A glutamine at the end of a helix, just before an alanine-tryptophan-aspartate loop, marked this site on a thiol:disulfide interchange protein from Bacteroidota. The binder was an antibody Fv. All structures and changes in binding described here came from computation, not from experiment.

Target sequence: MKKLFVLLIVLCCIHVYAQNRTLPDISIKDVNGVEKAIQSYATNGKISIFSFWATWCAPCKKELNNISEVYDDWKKEYGLEVIAVSIDNARNVAKVKPYVDGQAWDYEVLLDTNEEFKRAMNVQTVPFTMLVDKSGKIVYTHIGYVEGDEFNLEEEIQKIK

Starting design: VH: QVQLVQSGAEVKKPGASVKVSCKASGFRFTSPLIHWVRQAPGQRLEWMGWIKLRTGRTIYDAKFQGRVTITRDTSASTAYMELSSLRSEDTAVYYCARRLKDDGALDVWGQGTLVTVSS VL: DIVMTQSPDSLAVSLGERATINCKSSQSDGELQDSGDDRAWYQQKPGQPPKLLIYWATERFSGVPDRFSGSGSGTDFTLTISSLQAEDVAVYYCKQFWVGPTFGGGTKVEIK

Co-folded model of the target and the binder:
Amino acid sequence: MKKLFVLLIVLCCIHVYAQNRTLPDISIKDVNGVEKAIQSYATNGKISIFSFWATWCAPCKKELNNISEVYDDWKKEYGLEVIAVSIDNARNVAKVKPYVDGQAWDYEVLLDTNEEFKRAMNVQTVPFTMLVDKSGKIVYTHIGYVEGDEFNLEEEIQKIK
Amino acid sequence: QVQLVQSGAEVKKPGASVKVSCKASGFRFTSPLIHWVRQAPGQRLEWMGWIKLRTGRTIYDAKFQGRVTITRDTSASTAYMELSSLRSEDTAVYYCARRLKDDGALDVWGQGTLVTVSS
Amino acid sequence: DIVMTQSPDSLAVSLGERATINCKSSQSDGELQDSGDDRAWYQQKPGQPPKLLIYWATERFSGVPDRFSGSGSGTDFTLTISSLQAEDVAVYYCKQFWVGPTFGGGTKVEIK
């Protein structure tokens, strides 16, 4: 009984962990209303950085503004893209595009209004960052943001170049 | 140090256009936004729009949409603001300003360019 | 459209005393208040461009004296000058950035 219960808990944890290692088979819209298949980022030949954020999340906005300063250099050097995934709900989703335009972010911005992508990746809180290699594997994740974390992210990018 | 130097004062007649220049120096290759803000005598500051110098991407306030054109010359590190169909209500000091990396705070301002519209 | 309302329109304060300037934003784009972290305060003297004092609601810009502080959240925020100096005579503007930069109407601060 105890050994079977422990085995079931371990199998459940392994299953959840394995599901979070690759991109899910879902589609969500970008800020312009264009449908995006999330798995398409696994086959486009680029390193992908998914950054989960919301317009009400101060540390999220600080992180994305700091990455924006180096993003052109990262694109040229690493052949990567940043995908900013908004978890703003239906009440707040209309604020996303004006904020993105106001910050002049060049990121691809997706609207996870129903949190389908957030739940599929078992994201608990924002900010949350996922580094995805060219094969579509999630190779690094980070919860939260403090000033300078973008340099640690760059070290992880360099490991998978 | 970052510095923004604007072109000199201009006097225009109603119906004319004006083009104000804003030369940036001390820039890093990170591409800041250049905002344009005007202030009529005794009035509040009024945002007109911005340009991203690296890409030329612009956003204009709805009040000026159709009359304002913001451009840049990357080789000269210069932004331009052109306002057409001038009216006496367009008499103001026109500023260019650079955005700090967060919330759109403007940390470096040009000296201002007075545009007077009178017959 | 976001409207920024400052109060008072003018303020006379004795040298060395506290000055408090209030700024309130409208909520015309829906019901959710923003985090308040995109707020800024500017000082402007006659014939000069504005100077940034406070950004990110509470962060003092480089070279700004300790007597200037920003506070507040949501739609309500304040600029406080803890001990007014003669060089603080100016017009003060709040700013927020959401649908585009929006400035308050200004508060003129004078020595009583």

Binder residues carry VH or VL, unprefixed residues belong to the target, and numbering is sequential along each chain. The glutamine, Q103, began with hydrogen bonds from VH R99 and packing from VL F97. Beside it, VH L33 and VH W50 lay against A104. VH K52, VH R54 and VH R57 faced the acidic D106, D72 and D101, while VL D37 paired with K61. Each round modified the template, meaning the best design so far, and was compared with it.

Round 1 made VH R54->Y/VL D37->M, and predicted affinity decreased. VH R54 had formed a salt bridge with D72, despite the like charge of K76 nearby, and VL D37 had bridged to K61 while touching A58. The variant could not be placed reliably on the target. Neutral side chains cannot keep those charge pairs, a plausible cause, though the two replacements were not separated.

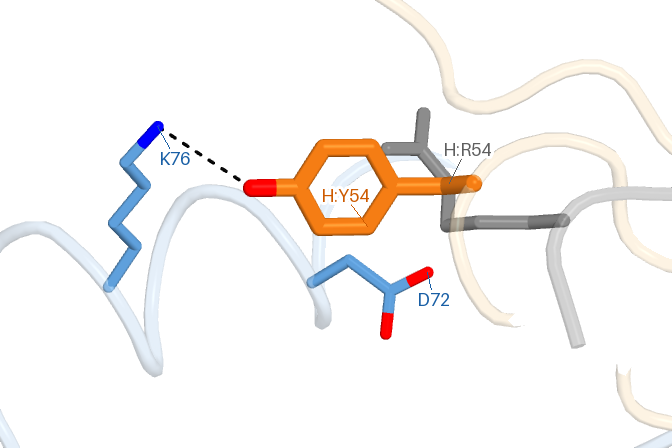
VH R54->Y near D72 and K76, with the old side chain gray, the new one orange and target residues blue. Dashes in these pictures mark polar contacts in a single prediction; the discussion ignores those that don't recur across predictions.

With VH D102->S/VL F97->L in round 2, predicted affinity increased. The aspartate in CDR-H3 had only grazed N65, whereas serine packed against it, reached it with a backbone hydrogen bond and also bonded to N66. In CDR-L3, leucine traded the phenylalanine's packing on G102 and Q103 for a backbone hydrogen bond to Q103. VL W98 and VL V99 picked up P98. A small neutral hydroxyl may suit a helix bearing both amides and the acidic E69, but either replacement could have supplied the gain. The pair entered the template.

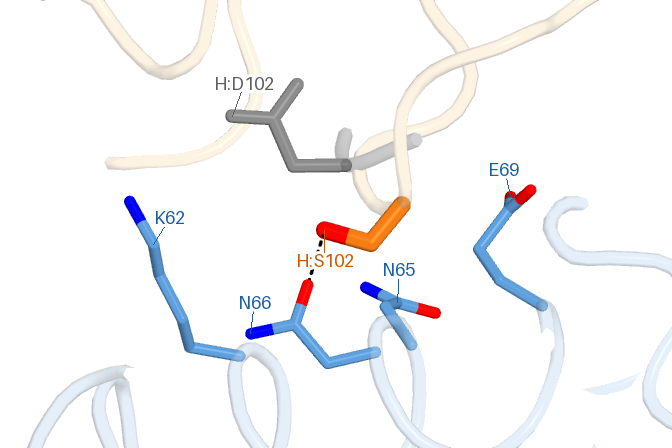
VH D102->S with K62, N65, N66 and E69.

Round 3, VH L33->F/VL D37->N, brought a large decrease in predicted affinity. The leucine had rested on A104 and the aspartate had paired with K61, but the variant had no dependable pose from which to read new contacts. Phenylalanine may have crowded the loop, and asparagine lacks the charge for a salt bridge. Both rounds that neutralized VL D37 had lost the pose, although each also changed something else.

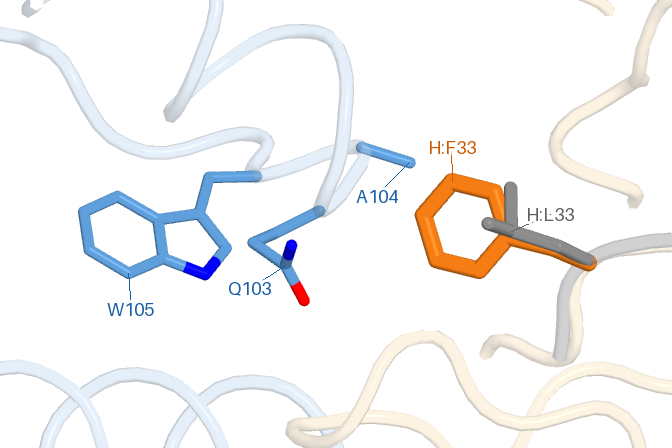
VH L33->F near Q103, A104 and W105, with the variant overlaid on the earlier design's pose.

VH K101->F, alone in round 4, increased predicted affinity. The lysine had by then been barely in contact with E69. Phenylalanine packed against N65, S68 and E69 on the helix and A104 and W105 on the loop, and its backbone hydrogen-bonded to E69. A broad ring spanning helix and loop apparently offered more than a flexible positive charge, even next to a glutamate. Some contacts were lost, including the backbone bond from VH S102 to N65, but the replacement was carried forward.

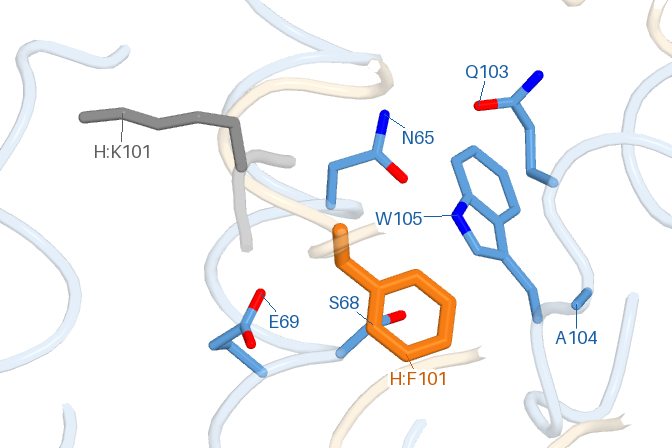
VH K101->F among N65, S68, E69, Q103, A104 and W105, with the old binder overlaid on the new pose.

Round 5 tried VL V99->Y, and predicted affinity decreased sharply. Tyrosine packed on P98 just as valine had, finding no new partner. VH R99 gained a hydrogen bond to Q103, but VL W98 left Y99, and the backbone bonds from VL L97 to Q103 and VH F101 to E69 disappeared. The extra bulk probably shifted CDR-L3 and the fit around it.

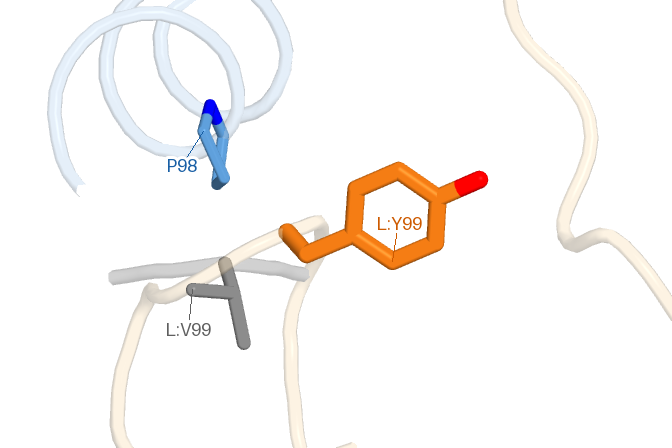
VL V99->Y beside P98.

VH L33->M/VH F101->I in round 6 also produced a large decrease in predicted affinity. Methionine kept the leucine's contact with A104, while isoleucine retained only the packing on E69 out of all that the ring had done. VH K52 also stopped packing on D106. The shrunken CDR-H3 footprint was the likelier cause, suggesting that shape mattered as well as hydrophobicity, though methionine could have contributed.

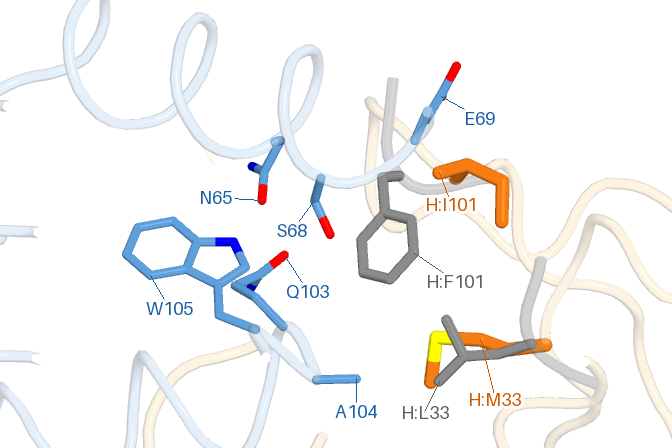
VH F101->I and VH L33->M with N65, S68, E69, Q103, A104 and W105.

In round 7, VH L100->R/VL L32->G decreased predicted affinity. VH L100 had packed on E69, and VL L32 had brushed K95. Neither new residue held a steady contact, so arginine formed no salt bridge with the nearby glutamate. VL D38 gained one with K61, but VH R99 lost its bond to the G102 backbone and VH F101 its bond to E69, pointing to a disturbed CDR-H3.

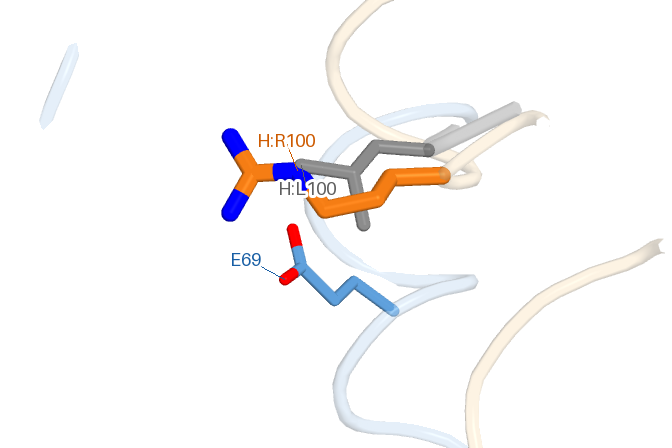
VH L100->R near E69.

Round 8 combined VH F101->K/VL L32->G, for another decrease in predicted affinity. The restored lysine hardly reached E69, giving up the ring's packing across helix and loop, and glycine again lost the faint contact with K95. Hydrogen bonds from VL S35 to K61 and VL L97 to Q103 went too. The result agreed with round 4, although the glycine's share was unknown.

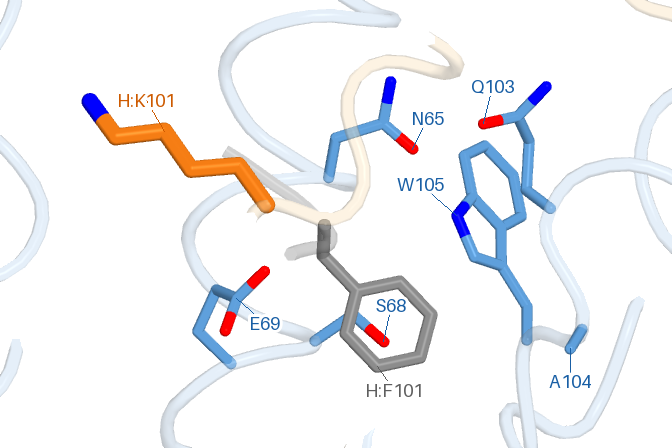
VH F101->K with N65, S68, E69, Q103, A104 and W105.

After VH R28->D/VH K52->R in round 9, predicted affinity decreased. VH R28 had formed a salt bridge with D73, and aspartate made no lasting contact there. The new VH R52 kept the lysine's packing and charge pairing with D106 and added a bridge to D72. Since that position seemed to gain, the charge reversal facing an acidic patch was the more plausible culprit. Neither replacement was tested alone.

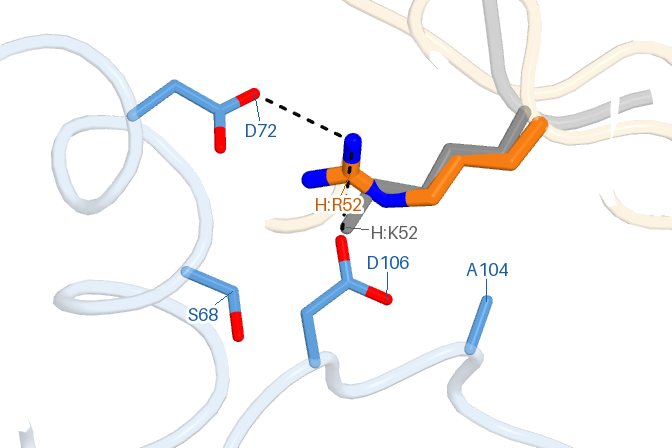
VH K52->R with S68, D72, A104 and D106.

Round 10 introduced VH S102->A/VL W56->F, and predicted affinity decreased steeply. The serine's backbone had been hydrogen-bonded to E69, while alanine merely skimmed N65 and N66, and VH F101 lost its own bond to E69. Alanine has the same backbone groups, so the hydroxyl may have helped position the loop. In CDR-L2, the tryptophan had lain against K61 and K62, whose long aliphatic stems can pack on a broad ring. The smaller phenylalanine touched A58 and K62 instead. A new salt bridge from VL E59 to K62 did not compensate.

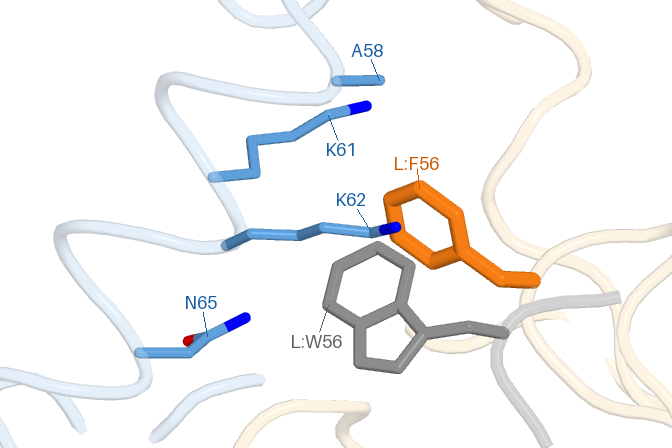
VL W56->F with A58, K61, K62 and N65.

VH G104->N/VL L97->H in round 11 greatly increased predicted affinity. Glycine had made no steady contact, and asparagine now hydrogen-bonded to Q103. Histidine kept the leucine's backbone bond to Q103 and added a bond to the G102 backbone. Around them, VL W98 gained a backbone bond to Q103, VH W50 packed on G102, and VL E59 paired with K62. A glutamine amide and the backbone at a helix end both offer hydrogen-bonding groups, which probably explained why polar residues suited this spot. The credit belonged to the pair, and both joined the template.

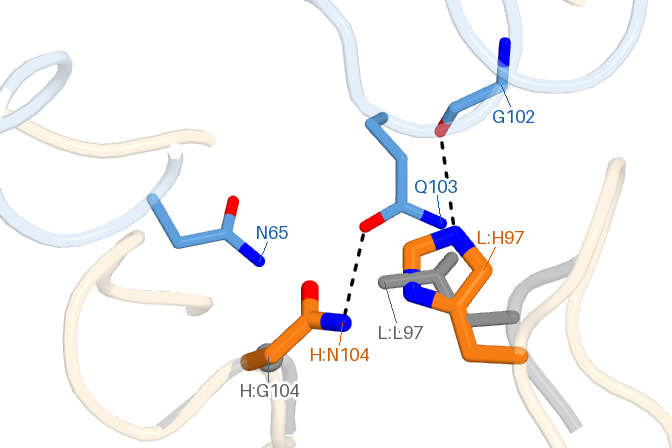
VL L97->H and VH G104->N with N65, G102 and Q103.

The single replacement VH R99->E in round 12 caused a large decrease in predicted affinity. Arginine had hydrogen-bonded to the backbone of G102 and Q103. Glutamate cannot donate to backbone carbonyls and held no steady contact. VH N104 also lost Q103, VH W50 lost G102 and VH F101 lost W105, suggesting that the arginine supported the surrounding network.

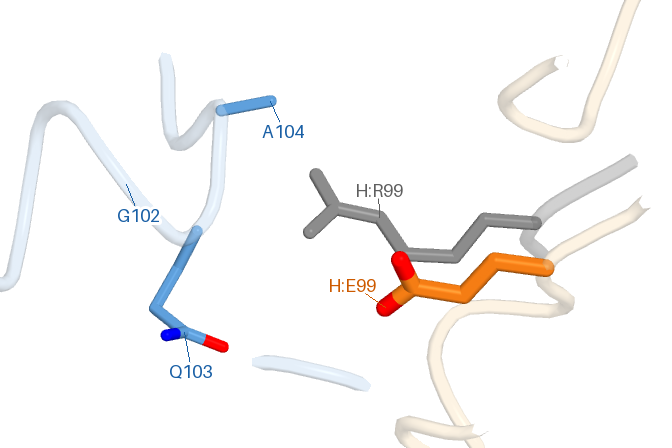
VH R99->E with G102, Q103 and A104.

Round 13 paired VH L100->R/VL D29->L, and predicted affinity decreased markedly. Arginine again gave up the packing on E69, and VH F101 lost its contacts with N65 and A104 and its bond to E69. VL position 29 had no steady target contact as either aspartate or leucine, so the contacts did not explain any part it played.

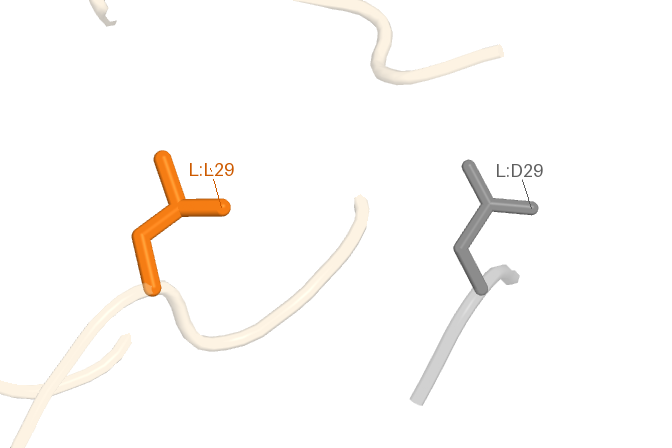
VL D29->L, with the old binder overlaid on the new pose and no target residue close enough to draw.

A large decrease in predicted affinity followed VH R57->K/VH S102->D in round 14. The arginine had lightly touched D101, A104, W105 and D106, and lysine kept none of these. Aspartate lost the serine's backbone bond to E69 and sat near the like charge of E147, while VH R99 let go of the G102 backbone. Repulsion was a reasonable explanation, consistent with round 2, though both rounds involved a second replacement.

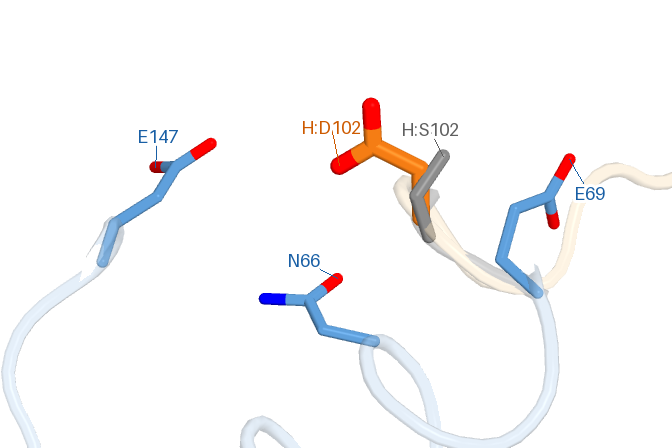
VH S102->D with N66, E69 and E147.

Round 15 tested VH L100->R by itself, and predicted affinity decreased. The leucine's packing on E69 vanished with no salt bridge in exchange. VH F101 lost N65 and its bond to E69, and VH L33 left A104. Arginine was thus unfavorable on its own, probably because it unsettled the neighboring ring. The larger drop in round 13, from the same template, suggested that VL D29->L had added an indirect cost.

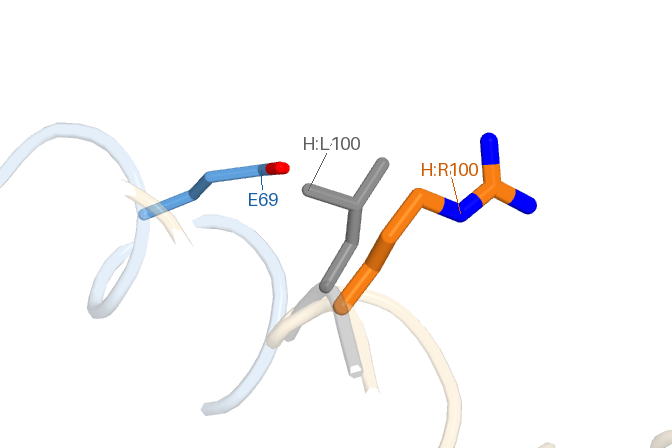
VH L100->R beside E69.

The best design overall was the template from round 11, differing from the start by VH K101->F/VH D102->S/VH G104->N/VL F97->H. Its predicted affinity was far higher than the starting design's, and its interface was modelled with confidence.

Final design: VH: QVQLVQSGAEVKKPGASVKVSCKASGFRFTSPLIHWVRQAPGQRLEWMGWIKLRTGRTIYDAKFQGRVTITRDTSASTAYMELSSLRSEDTAVYYCARRLFSDNALDVWGQGTLVTVSS VL: DIVMTQSPDSLAVSLGERATINCKSSQSDGELQDSGDDRAWYQQKPGQPPKLLIYWATERFSGVPDRFSGSGSGTDFTLTISSLQAEDVAVYYCKQHWVGPTFGGGTKVEIK

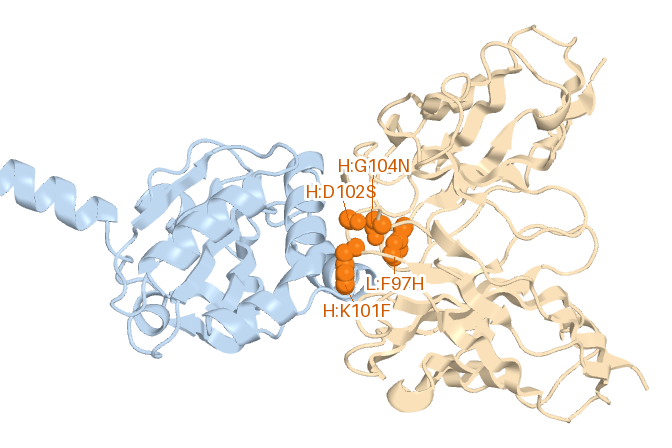
The final complex, with the target pale blue, the binder pale orange and side chains that differ from the start shown as orange spheres.

For this target, the predictions favored hydrogen-bonding partners around G102 and Q103: arginine at VH 99, with asparagine at VH 104 and histidine at VL 97 as a pair. They favored an aromatic ring at VH 101 between the N65 to E69 helix and A104 and W105, flanked by leucine at VH 100 and serine at VH 102. Compact valine at VL 99 suited P98, next to VL W98 on T55, K95 and Y99. Evidence from combined replacements also supported keeping VH L33 on A104, VL W56 against K61 and K62, VL D37 paired with K61, and basic residues at VH 28, 52 and 54 facing D73, D106 and D72. The predictions argued against acids at VH 99 or 102, added bulk at VL 99, and positive charges at VH 100 or 101, where packing against E69 appeared to be worth more than an opposite charge nearby.